The binder covers a mostly helical surface of phosphoribosyl-ATP pyrophosphatase from Chloroflexales. This surface runs from target residues T25, A26 and L29, across Y68, L71, V72 and E75, to L81, E82, W85 and E89. Everything said here about binding comes from computed structures and outcomes, not from measurements.

Target sequence: MHQRNQQRVQSNVADQDQQAPPSYTAKLLAGGVDRIAKKVGEEAAEVIIAAKNRNSDELVYEVADLIYHTLVLLEDQQIALESVWKELERRASHTP

The starting binder is an 88-residue minibinder with three helices: MSSSSSSSSSSFKKGLGELLALLLSMEAVIRAIARNGEVTEEDVERAVETAKRIYSKTKELLSGISEEEIERAVRENVKEIAKILLSQ

In silico complex, binder last:
Amino acid sequence: MHQRNQQRVQSNVADQDQQAPPSYTAKLLAGGVDRIAKKVGEEAAEVIIAAKNRNSDELVYEVADLIYHTLVLLEDQQIALESVWKELERRASHTP
Amino acid sequence: MSSSSSSSSSSFKKGLGELLALLLSMEAVIRAIARNGEVTEEDVERAVETAKRIYSKTKELLSGISEEEIERAVRENVKEIAKILLSQ
């Protein structure tokens, strides 16, 4: 069943007219906070492992993955990235 | 060390602005997906408006990049990120 066929990605012609499987991001969001938070914890652990292995390419990959999953978590919780930015600003201006 | 620090400081602030643009663009695409919709021009303009609001409030932190550069980066990033996240 296709609810709205104008739909998925305006610039992506590859998925025209066929019902494509949900993207990874869509599956994460459908899974809710438990699934998303588990991914955040897993990626944080991978960052630690990559750092202890002194593997710079792996560390970059895992940090990017952690950032991405954190953004998905914020969206699931309906928290704007701007709110996180404001908190960082507050901490930076705490110094006299 | 000092000449490198000076060059790195300016480059660092420019990099910070580019990172902000990237993060806001990722948010926009993720939000469109959460809505079970496609990325629209309204999504792009909303991300741009958010970037401009943050820029005006934190100019010192973002002084390595111009408002126009952040806007351009957001518009370009949303298109590229949509290709990546929706093609997976």

Each mutant is compared with the parent, the best design up to that point. Replacements always refer to the binder.

## Mutant 1: T58F

Binder loop residue T58 hydrogen-bonds to target W85 and rests against W85 and E89. With T58F, predicted affinity falls. Phenylalanine touches target W85, K86 and E89 but cannot form the hydrogen bond. Binder I54 and L62 also lose W85, suggesting that the ring crowds its neighbours.

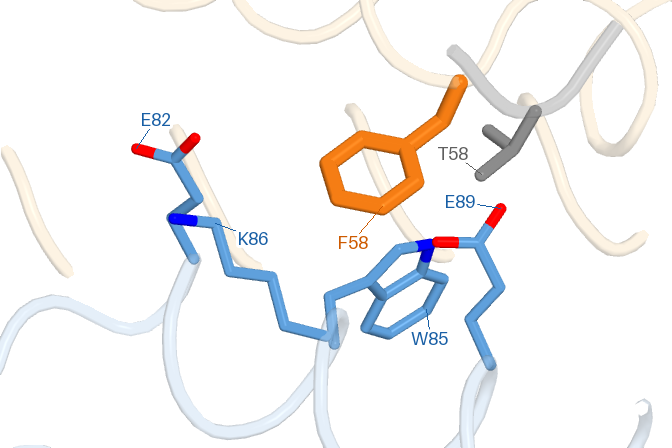
T58F near target E82, W85, K86 and E89, with the old side chain gray, the new one orange and target residues blue. The close-ups each come from a single predicted structure, whose polar contacts are dashed; the discussion ignores those that don't recur across predictions.

## Mutant 2: M26L/R53S/K83R

In helix 1, M26 lies against target Y68 and L71. R53 in helix 2 forms a salt bridge with target E82, while K83 has no steady contact. The mutant is inferior by the score. Leucine keeps only L71, serine hardly reaches E82, and binder T58 loses its hydrogen bond. Any of these losses could contribute.

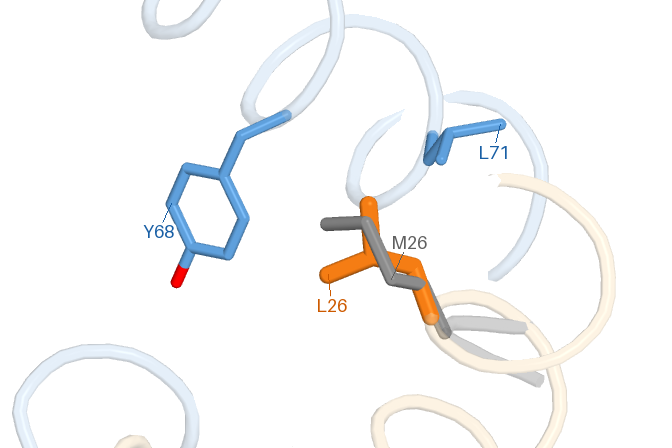
M26L beside target Y68 and L71.

## Mutant 3: E38Q/K57L/L85S

E38 makes no lasting contact, K57 sits near the like charge of target K86, and binder L85 in helix 3 touches target Y68. The mutant is predicted to bind worse. It has no reliable placement on the target. Losing the leucine's nonpolar contact is a plausible but untested cause.

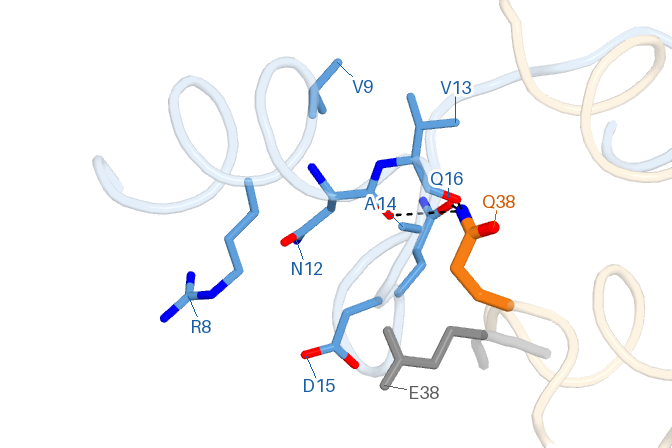
E38Q with target residues including R8, N12 and D15.

## Mutant 4: T58S

This replacement removes a methyl group from the threonine that hydrogen-bonds to target W85. The modelled interface improves. Serine hydrogen-bonds to both W85 and E89, and binder L61 now meets E89. The smaller side chain probably lets the hydroxyl settle between its partners. This mutant becomes the parent.

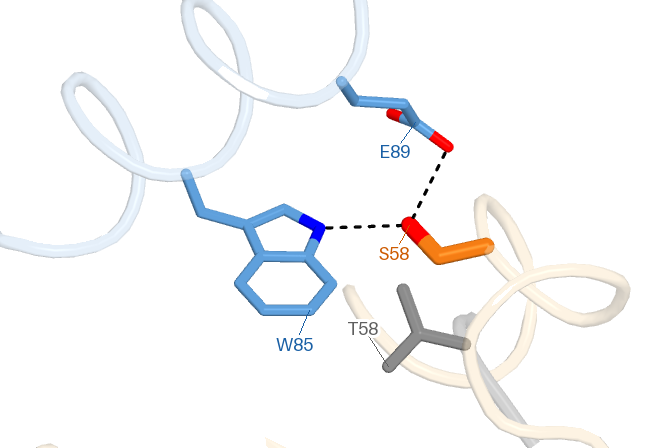
T58S beside target W85 and E89.

## Mutant 5: R35K/K57S/I84E

R35 and I84 have no steady target contact, and K57 now only grazes target E89. The mutant is superior by the score, and all three replacements are carried forward. The contacts are essentially unchanged and do not explain the gain.

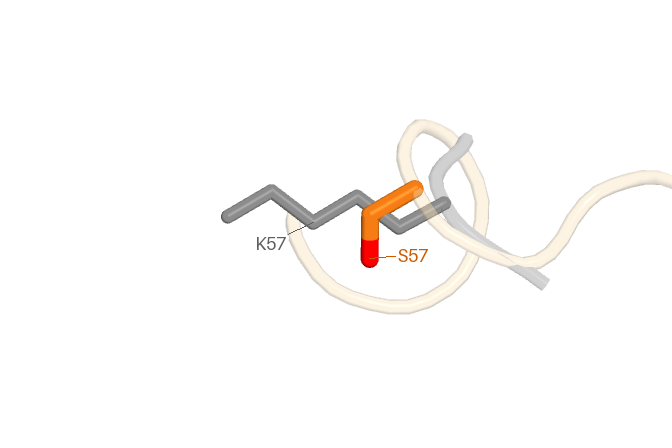
K57S, with no target residue close enough to be drawn.

## Mutant 6: M26G/R53V/L62K

M26 contacts target Y68 and L71, R53 pairs with target E82, and loop residue L62 leans on target W85. Predicted affinity falls sharply. Glycine and valine retain only marginal contact, lysine has no steady partner, and binder S58 loses both hydrogen bonds. The damage is too widespread to assign to one replacement.

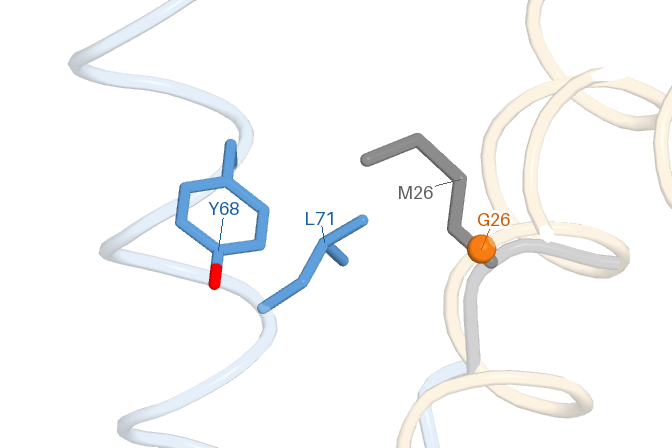
M26G beside target Y68 and L71.

## Mutant 7: S58D

The parent's S58 hydrogen-bonds to target W85 and E89. With aspartate here, the modelled interface deteriorates. The bond to W85 survives, but a negative charge now sits beside E89, and binder L61 loses its contact there. Charge repulsion is the likely cost.

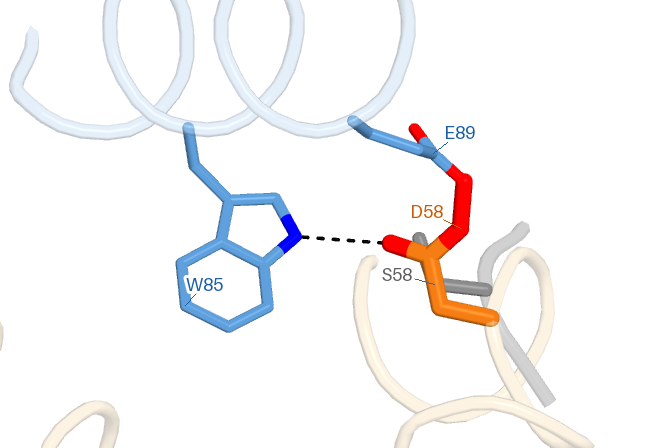
S58D beside target W85 and E89.

## Mutant 8: S57R

S57 in helix 2 only brushes target E89. S57R leaves predicted affinity about level, and the parent stays. Arginine forms salt bridges with target E82 and E89 but also approaches the positive K86, while binder S58 and L61 lose packing. These gains and losses appear to cancel.

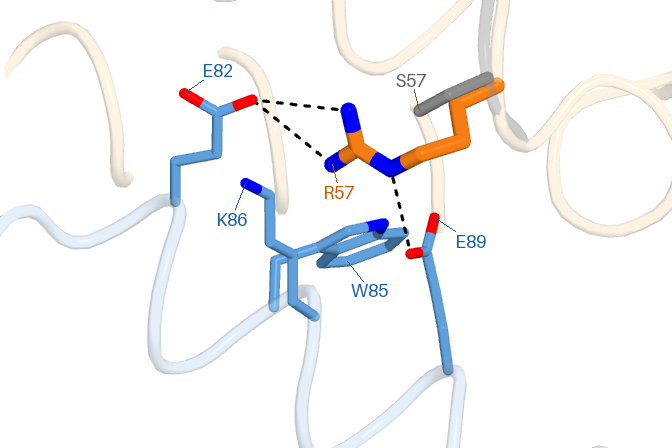
S57R among target E82, W85, K86 and E89.

## Mutant 9: L16I/M26F/I54H

L16 touches target W85, M26 touches target Y68 and L71, and I54 lies across target E82 and W85. The mutant is predicted to bind far worse. Each new residue keeps the same partners, although binder A34 loses target E75 and S58 loses packing against W85. Altered shape or the more polar histidine may fit less well, but the contacts give no clear answer.

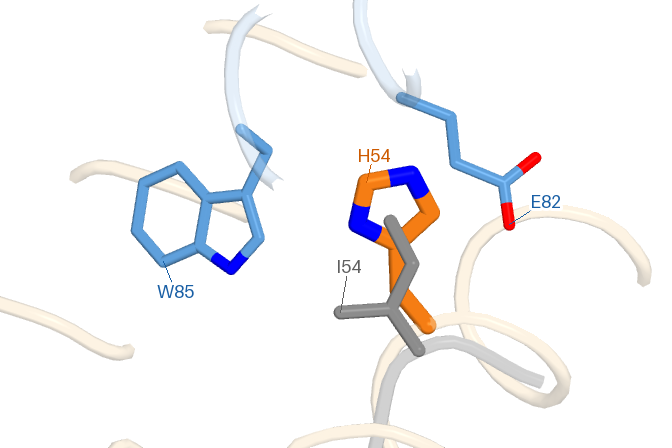
I54H beside target E82 and W85.

## Mutant 10: Y55H/S58Y/E60K

Y55 and E60 lack steady target contacts, whereas S58 bonds to target W85 and E89. The modelled interface deteriorates markedly. Tyrosine touches both target residues but hydrogen-bonds to neither, and binder L61 loses E89. This echoes T58F and suggests that rings suit position 58 poorly, though the other replacements may contribute.

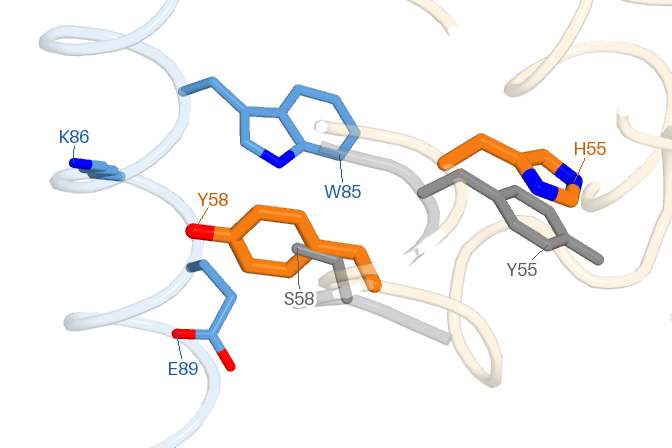
S58Y and Y55H near target W85, K86 and E89.

## Mutant 11: M26L/I33S/S58F

M26 rests on target Y68 and L71, I33 covers target T25, A26 and L29, and S58 bonds to target W85 and E89. By the score, this mutant is far inferior. The prediction yields no dependable binding arrangement, perhaps because both ends and the middle of the interface are disturbed together.

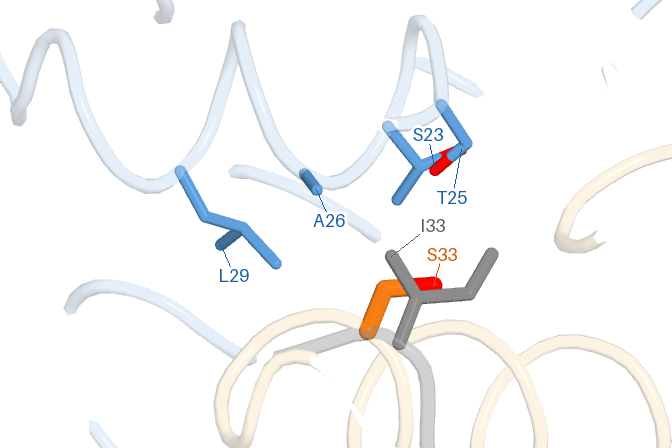
I33S near target S23, T25, A26 and L29.

## Mutant 12: S11E/E18K/L19F

S11, E18 and L19 lie in helix 1, and none holds a steady target contact. Predicted affinity rises, making this mutant the parent. The only new contact is a faint one between F19 and target I67, too little to explain the gain. An effect on the binder's own helix is possible, but no replacement can be singled out.

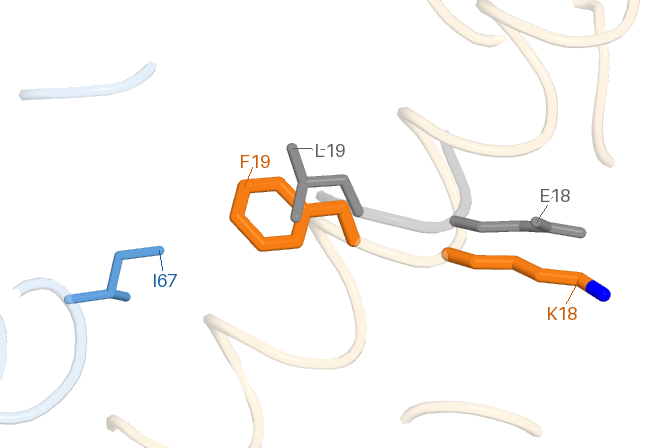
L19F and E18K, with target I67.

## Mutant 13: I30E/A34N/N36Q

I30 nestles among target T25, Y68, L71, V72 and E75. A34 also touches E75, and N36 has no steady partner. The mutant is predicted to bind much worse and cannot be placed with confidence. A likely cause is the charged glutamate, placed in a largely nonpolar site next to the target's own E75.

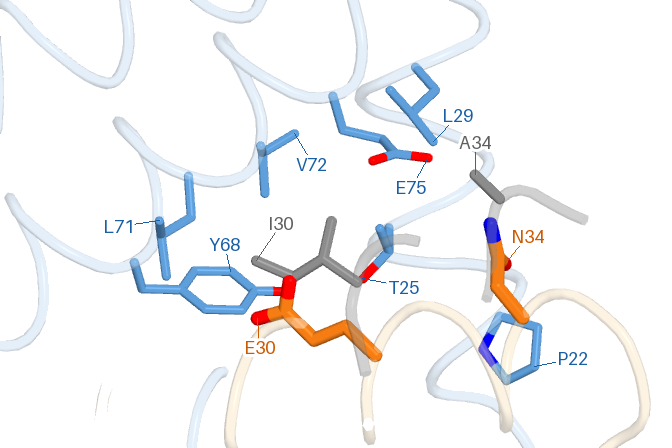
I30E and A34N near target T25, Y68, L71, V72 and E75.

## Mutant 14: L16I/I33K/V39A

L16 contacts target W85, I33 now contacts target T25 and A26, and V39 makes no lasting contact. Predicted affinity falls steeply. The binder shifts on the target, with K33 meeting target S23 and T25 instead, and binder A34 leaving target E75. I16 keeps W85. A long, charged side chain may suit the small patch around target A26 poorly.

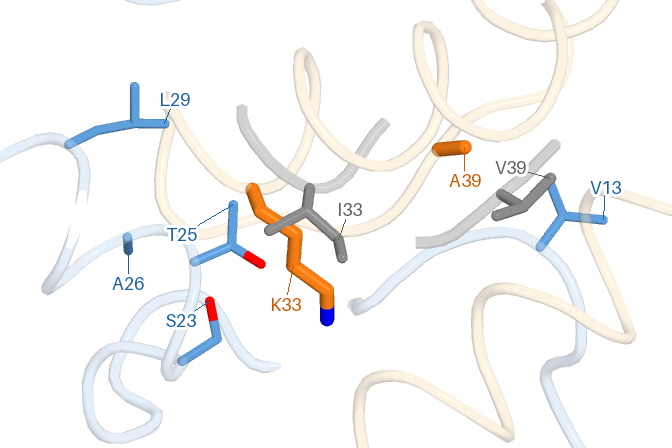
I33K and V39A, with target residues including S23, T25, A26 and L29.

## Mutant 15: F19G/I33L/K35E

F19 grazes target I67, I33 lies against target T25 and A26, and K35 has no steady partner. The mutant is far inferior by the score. Glycine loses I67, leucine keeps only T25, and E35 brings negative charge near target E75. Binder A34 and T50 also lose contact. Poorer packing, repulsion and glycine's tendency to weaken helices could all contribute.

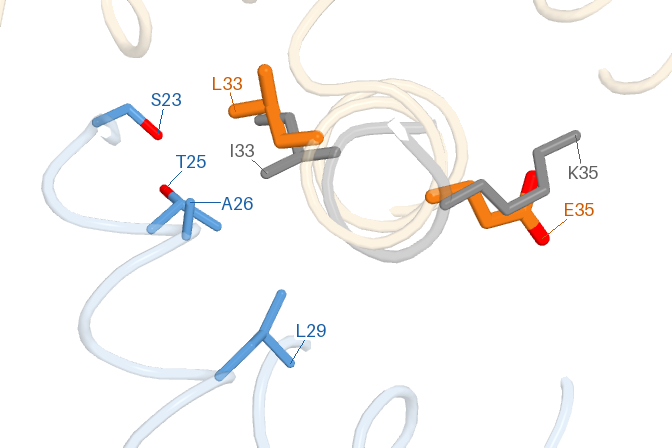
I33L and K35E, with target S23, T25, A26 and L29.

## Mutant 16: L20Y/N36R/T50V

L20 rests against target W85, N36 has no steady contact, and T50 in helix 2 touches target E82. The modelled interface deteriorates greatly. Tyrosine reaches target L81 as well as W85, but binder I54 loses W85 and V50 has no partner. Binder A34 moves from target E75 to L29. The larger ring may disrupt packing around W85.

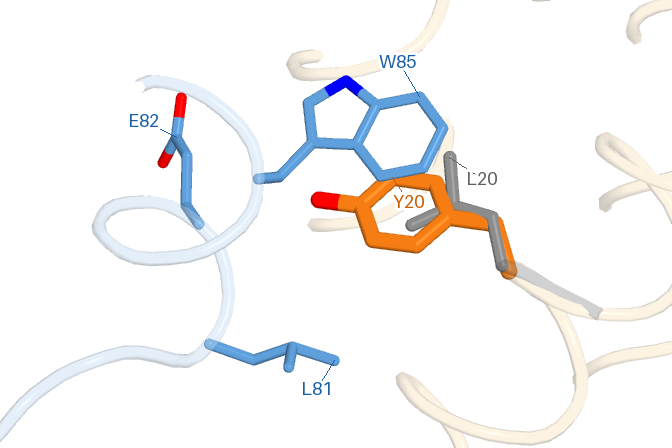
L20Y beside target L81, E82 and W85.

## Mutant 17: N36R

Loop residue N36, which lacks a steady target contact, is replaced alone. Predicted affinity is essentially unchanged, and the parent stays. Arginine finds no partner either. Binder A34 again moves to target L29 and T50 loses target E82, so these changes seem tolerable. The preceding mutant's decline therefore probably comes from L20Y, T50V or both.

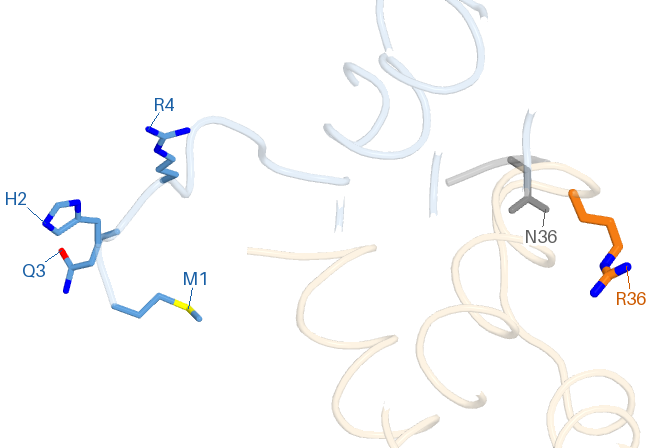
N36R with target M1, H2, Q3 and R4.

## The final design and what the target favors

The best design is mutant 12, which carries S11E/E18K/L19F/R35K/K57S/T58S/I84E. Its interface is modelled with confidence, and it is predicted to bind far better than the start.

Final sequence: MSSSSSSSSSEFKKGLGKFLALLLSMEAVIRAIAKNGEVTEEDVERAVETAKRIYSSSKELLSGISEEEIERAVRENVKEIAKELLSQ

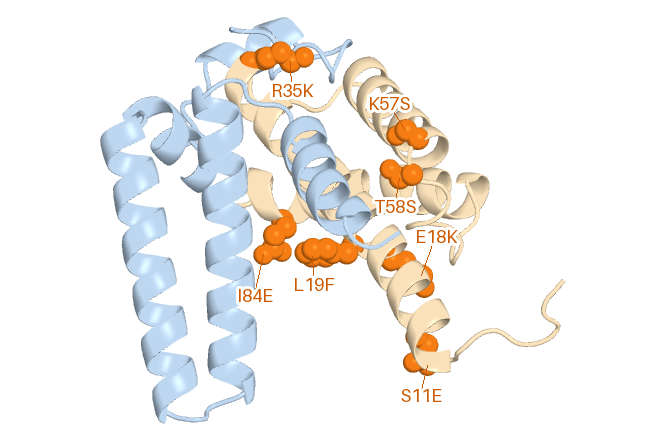
The final complex, with the target pale blue, the binder pale orange and side chains that differ from the start as orange spheres.

The predictions favor a nonpolar face on binder helix 1, with M26 and I30 at target Y68 and L71, and I33 at target T25 and A26. Binder L85 adds to the Y68 contact. Around target W85, they favor aliphatic side chains at binder L16, L20, I54 and L62. Binder L24 and E27 hold target L81, the latter through a hydrogen bond to its backbone, while R31 and R53 pair with target E75 and E82. These preferences rest on retained contacts or combined replacements, so the weight of each is uncertain.

The clearest evidence concerns binder position 58, where the predictions favor a small, uncharged hydroxyl side chain that bonds to both target W85 and E89. They disfavor rings or negative charge there and, less conclusively, polar or charged residues at binder positions 30 and 33. Extra salt bridges from position 57, which come with lost packing and a nearby like charge, bring no predicted gain.